Reshaping a nanobody against a Thiobacillus DUF3077 protein

The starting design is a nanobody of 121 residues with no settled position on its target, a DUF3077 domain-containing protein from an unclassified Thiobacillus. All structures and binding outcomes here are computational estimates, and none has been measured.

Target sequence: MAESNSTQHQSNDRTINFAAPAGPFYRLHDDVTIADIHDQLGARIAQLHAMLCMVTGEGIESFSSWSTEVQGDYLWTCSMMAAECKELMNHV

Starting nanobody: QVQLQESGGGLVQPGGSLRLSCAASGRLSSSYLNSWFRQAPGKEREFVATAFWSSGLTFYADSVQGRFTVSRDNAKNTVYLQMNSLKPEDTAVYYCAITQPTDDGKGKTYWGQGTQVTVSS

Residues are numbered sequentially along each chain, not by an antibody numbering scheme. Each round alters the running best, which is initially the starting design.

Round 1 combines S35R in CDR1 with T99G and G107A in CDR3, and predicted affinity decreases. The changes add a long, positive side chain, remove a small polar one and put a methyl group on a glycine. Neither design has a reliable pose, so contacts cannot explain the result. The starting design stays.

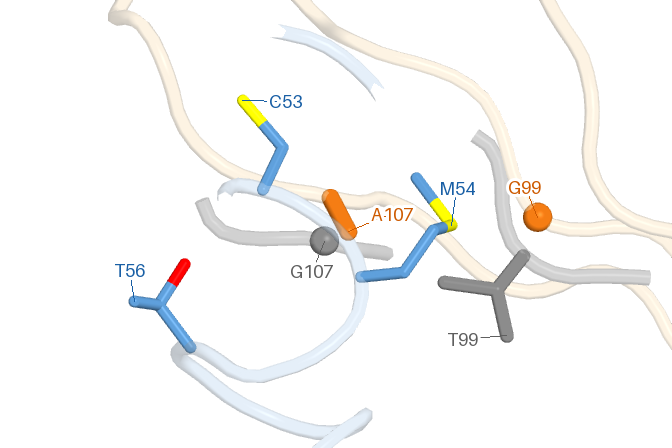
The binder's G107A and T99G near target C53, M54 and T56, with old side chains gray, new ones orange and target residues blue. In every panel, a dashed line is a polar contact in that particular model; the description keeps to bonds found in a majority of the models.

Round 2 tries S35D in CDR1 with P101H and G107R in CDR3. Predicted affinity decreases again. Two charges arrive and the loop loses a rigid proline, but the placement remains uncertain and no single change can be blamed. All three are dropped.

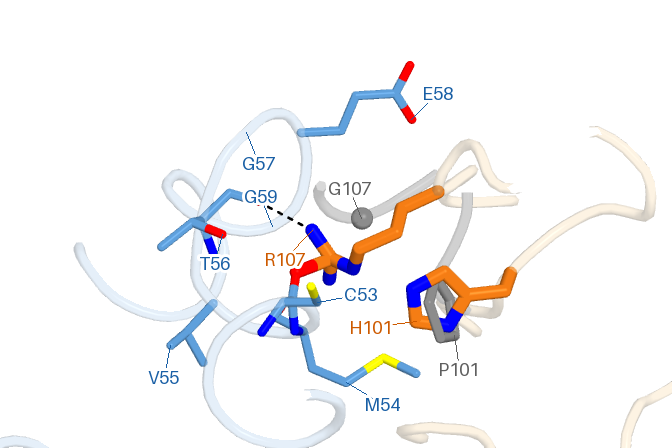
The binder's G107R and P101H, with the target stretch from C53 to G59.

In round 3, G107W alone lowers predicted affinity. The smallest residue becomes the largest, yet the model still finds no convincing position for the nanobody, leaving no contacts to interpret. The glycine is kept.

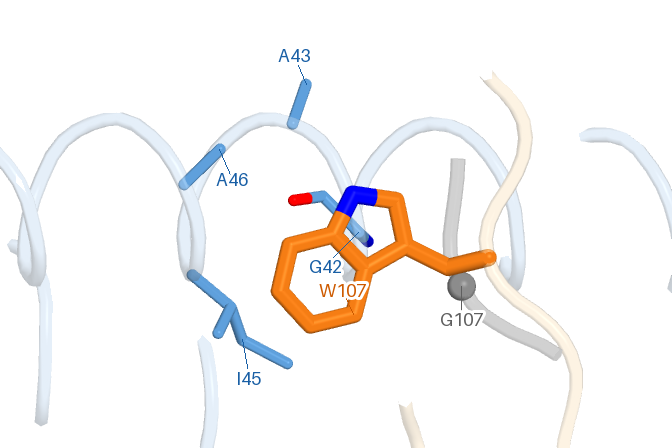
G107W with target G42, A43, I45 and A46, the old binder laid onto the new pose.

Round 4 makes F59W in CDR2, and predicted affinity increases greatly. A well-defined pose appears, with the tryptophan against target M51, V70 and Y74. Its indole is broader than a phenyl ring and plausibly covers this hydrophobic patch well enough to anchor the nanobody. In this pose, CDR1 and CDR2 meet a largely helical surface, while CDR3 runs along the target's turn between C53 and E58. The F59W design becomes the running best.

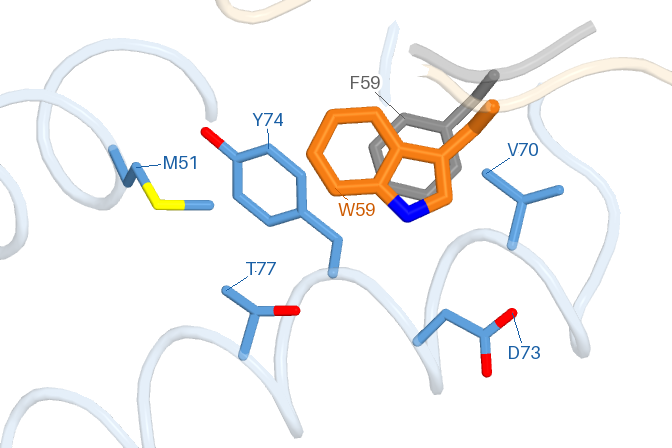
The binder's F59W beside target M51, V70, D73, Y74 and T77.

Round 5 shortens a CDR1 side chain with L33V, bringing a large decrease in predicted affinity. The leucine nestles against target M54, W66 and Y74, whereas the valine variant has no dependable pose. Valine is also hydrophobic, but it branches closer to the backbone and probably cannot reach across that cluster. Leucine stays.

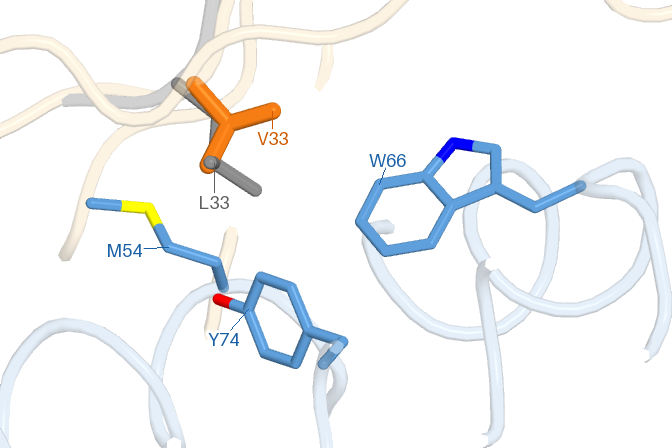
The binder's L33V with target M54, W66 and Y74.

With G107Y in round 6, predicted affinity decreases sharply. In the running best, the binder's G107 forms backbone-to-backbone hydrogen bonds with target C53, T56 and E58. With tyrosine, the pose becomes uncertain. Such bonds require the chains to lie very close, which may leave no room for a ring. The change is discarded.

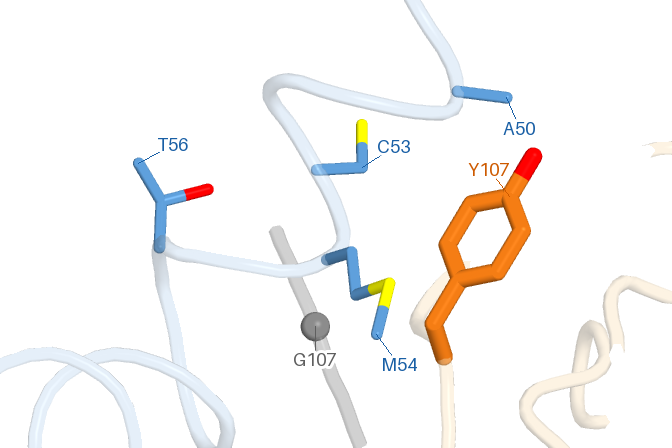
The binder's G107Y near target A50, C53, M54 and T56.

Round 7 brings together F52N in CDR2 and T99H and G105E in CDR3. The decrease in predicted affinity is large. Beforehand, the binder's F52 lies against target Q47, M51 and M54, its T99 touches M54, and its G105 only grazes C53 and T56. Afterwards there is no stable placement. Trading an aromatic ring for a small amide beside two methionines is a plausible cause, though the other changes could matter as much. None is kept.

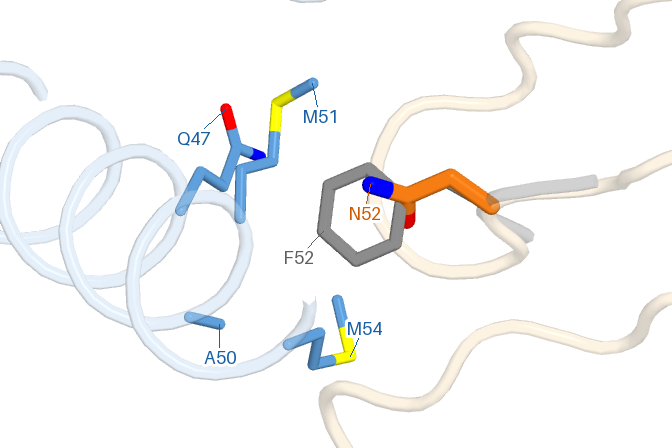
F52N with target Q47, A50, M51 and M54, the variant laid onto the earlier design's pose.

Round 8 tests G107L, and predicted affinity falls steeply. The pose that allows glycine's hydrogen bonds to target C53, T56 and E58 is no longer clearly predicted. An aliphatic side chain thus fares like an aromatic one, suggesting that this position needs glycine's small size or its freedom of backbone shape. The running best stands.

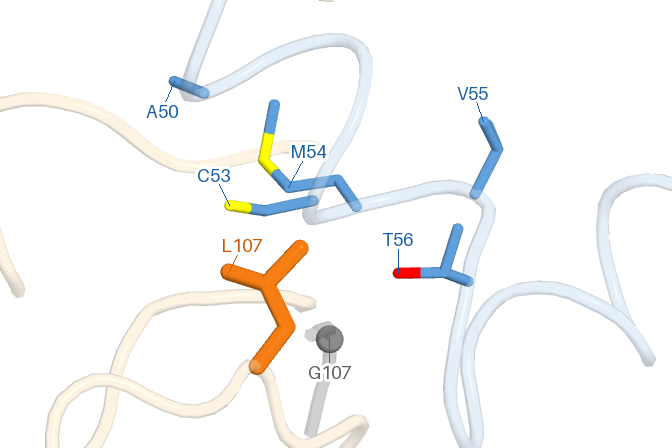
G107L with target A50 and C53 to T56, the variant laid onto the earlier design's pose.

Round 9 introduces S55M in CDR2, and predicted affinity increases. The serine hydrogen-bonds to target Q47; the methionine gives up that bond, rests against Q47 and extends to target M81. A polar bond at the edge of an interface competes with water, so the added nonpolar contact may be worth more. S55M joins F59W in the running best.

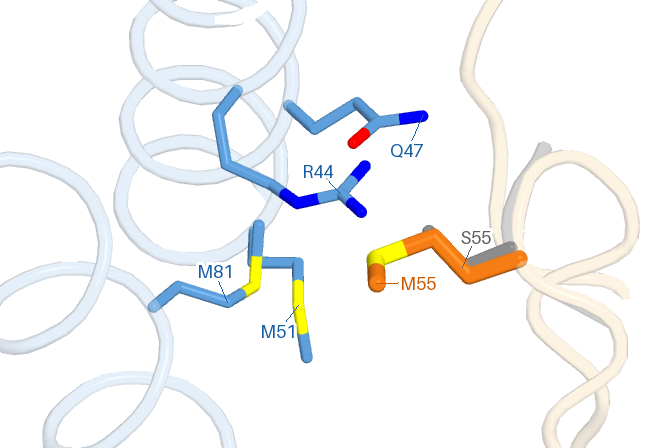
The binder's S55M among target R44, Q47, M51 and M81.

After G105L in round 10, predicted affinity is essentially unchanged. The CDR3 glycine only brushes target C53 and T56, while the leucine leans on target H49, and the binder's framework F47 picks up target S65. This glycine position can evidently hold a side chain, but the extra contacts bring no clear benefit and the change is not carried forward.

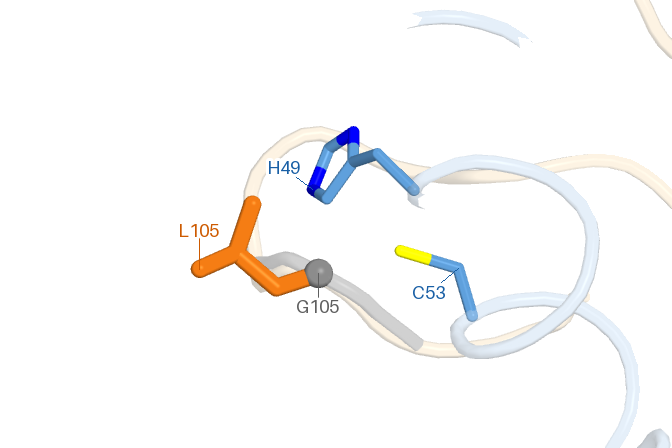
The binder's G105L beside target H49 and C53.

Round 11 places S31P in CDR1. Predicted affinity decreases. Proline sits against target A50, where serine makes only glancing contact with A50 and M54, but the binder's K106 loses its contact with target T56. Proline restricts the backbone and may shift the loops at a cost that its small contact does not repay. The serine remains.

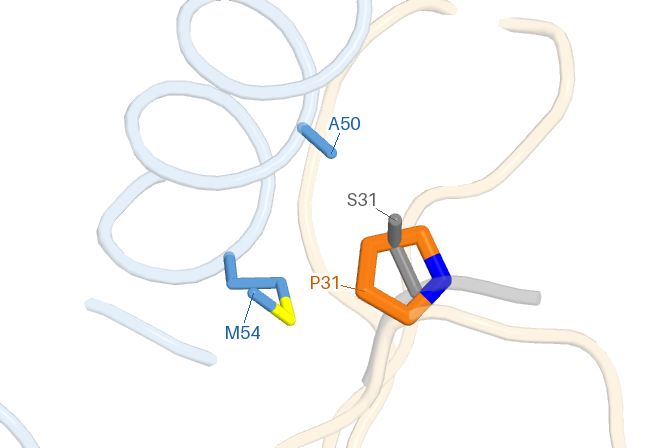
The binder's S31P with target A50 and M54.

Round 12 combines Y32K in CDR1 with P101G and G107R in CDR3, and predicted affinity drops heavily. In the running best, the binder's Y32 hardly meets target M54, its P101 fits against A50, C53 and M54, and its G107 bonds to the target backbone. The variant has no trustworthy pose. Replacing G107 could be enough, given rounds 6 and 8, but losing the proline ring or adding lysine may contribute. The set is dropped.

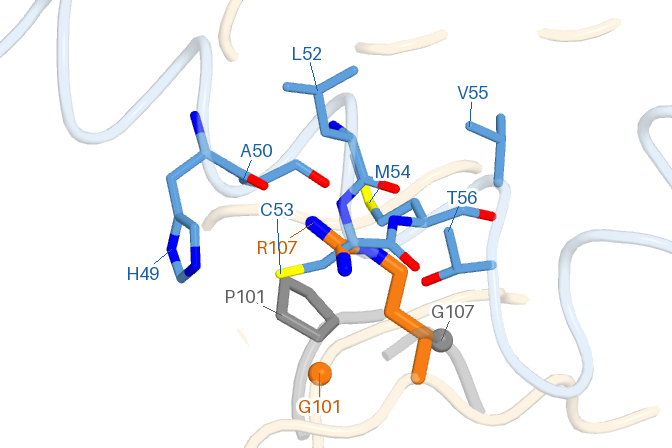
G107R and P101G with target H49, A50 and L52 to T56, the variant laid onto the earlier design's pose.

In round 13, L33S causes a large decrease in predicted affinity. Serine still touches target M54 but loses leucine's contacts with W66 and Y74. Elsewhere, the binder's F52 gains target A50 and its L57 gains M51, while its P101 loses A50. Together with the valine result, this suggests that position 33 needs enough nonpolar length to reach the two aromatic residues. Leucine is retained.

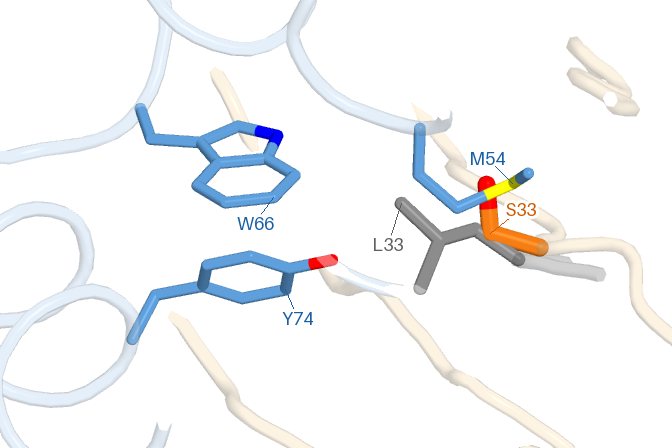
The binder's L33S with target M54, W66 and Y74.

Round 14 makes T109L in CDR3, and predicted affinity increases. The backbone hydrogen bond to target E58 survives, and the leucine adds side-chain contact with E58, E61 and S62. Although glutamates are charged at their tips, their carbon stems offer a surface that leucine can likely cover. The binder's framework F37 also gains target S65 and W66, while its K106 loses T56. T109L enters the running best.

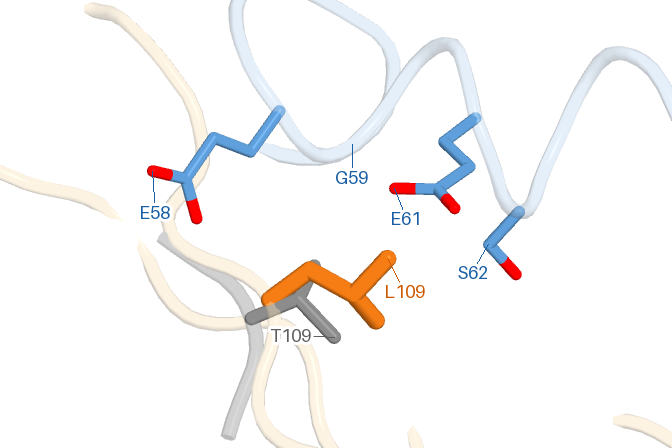
The binder's T109L beside target E58, G59, E61 and S62.

Round 15 pairs S29D and S31Y in CDR1 with W53L in CDR2. Predicted affinity increases. Binder positions 29 and 53 have no consistent target contact before or after. At position 31, serine's faint touch on target A50 and M54 gives way to a tyrosine lying along A46, Q47 and A50. Small alanines leave room on a helix for a flat ring, which covers more than the proline of round 11 without locking the backbone. That makes S31Y the likeliest contributor, though it is not tested alone. All three changes are carried forward.

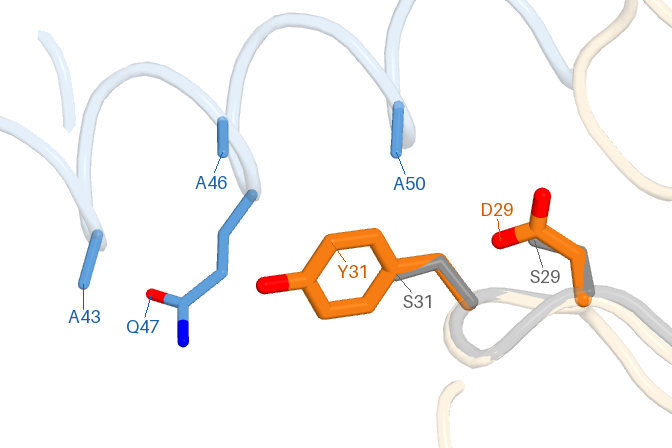
The binder's S31Y and S29D, with target A43, A46, Q47 and A50.

Round 16 tries T50D in CDR2, and predicted affinity decreases greatly. The threonine rests on target W66; the aspartate keeps that contact and adds a hydrogen bond to it. The binder's W59 regains target M51, but its F37 loses S65 and its L109 loses E61 and S62. One likely explanation is that a single hydrogen bond cannot repay the cost of burying a charge among aromatic rings. Threonine stays.

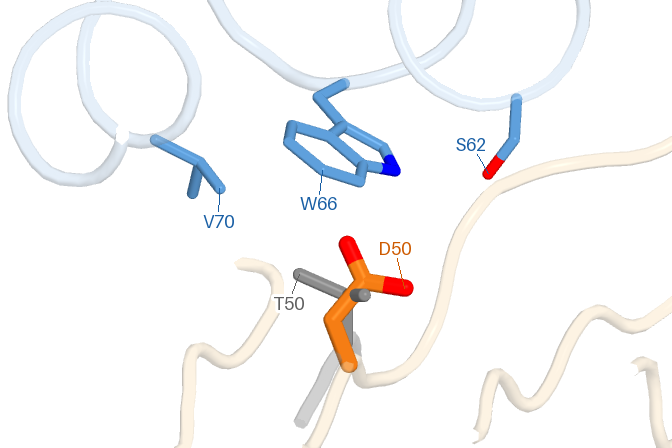
The binder's T50D with target S62, W66 and V70.

The best design overall is the one from round 15, carrying S29D, S31Y, W53L, S55M, F59W and T109L. It has a confidently modelled interface and far higher predicted affinity than the start.

Final nanobody: QVQLQESGGGLVQPGGSLRLSCAASGRLDSYYLNSWFRQAPGKEREFVATAFLSMGLTWYADSVQGRFTVSRDNAKNTVYLQMNSLKPEDTAVYYCAITQPTDDGKGKLYWGQGTQVTVSS

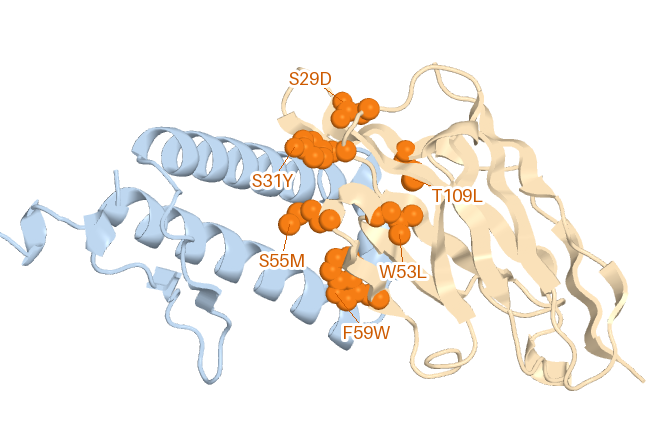
The whole final complex, with the target pale blue, the binder pale orange and side chains that differ from the start as orange spheres.

The predictions favor a binder that covers the target's hydrophobic surface around M51, M54, W66, V70 and Y74. The clearest preferences are tryptophan at binder position 59, against target V70 and Y74, and leucine at 33, spanning M54, W66 and Y74. Position 50 does better uncharged beside target W66, which the binder's framework F37 and F47 also contact. The binder's F52, T99 and P101 surround target M54, though they are only changed in combinations.

In CDR3, the predictions favor glycine at 107, its backbone bonded to target C53, T56 and E58. Next to it, the binder's K108 forms a salt bridge with target E58, and leucine at 109 covers E58, E61 and S62. Toward the rim, methionine at 55 reaches target Q47 and M81, and tyrosine at 31 probably suits the helix at A46 and A50. The binder's D62 lies near the like-charged target E69, an untested possible weakness.

The changes to avoid are a bulky side chain at binder position 107, a shorter one at 33, aspartate at 50 and proline at 31. An added contact or hydrogen bond does not by itself raise predicted affinity; the favored changes extend the packing while leaving the central contacts in place.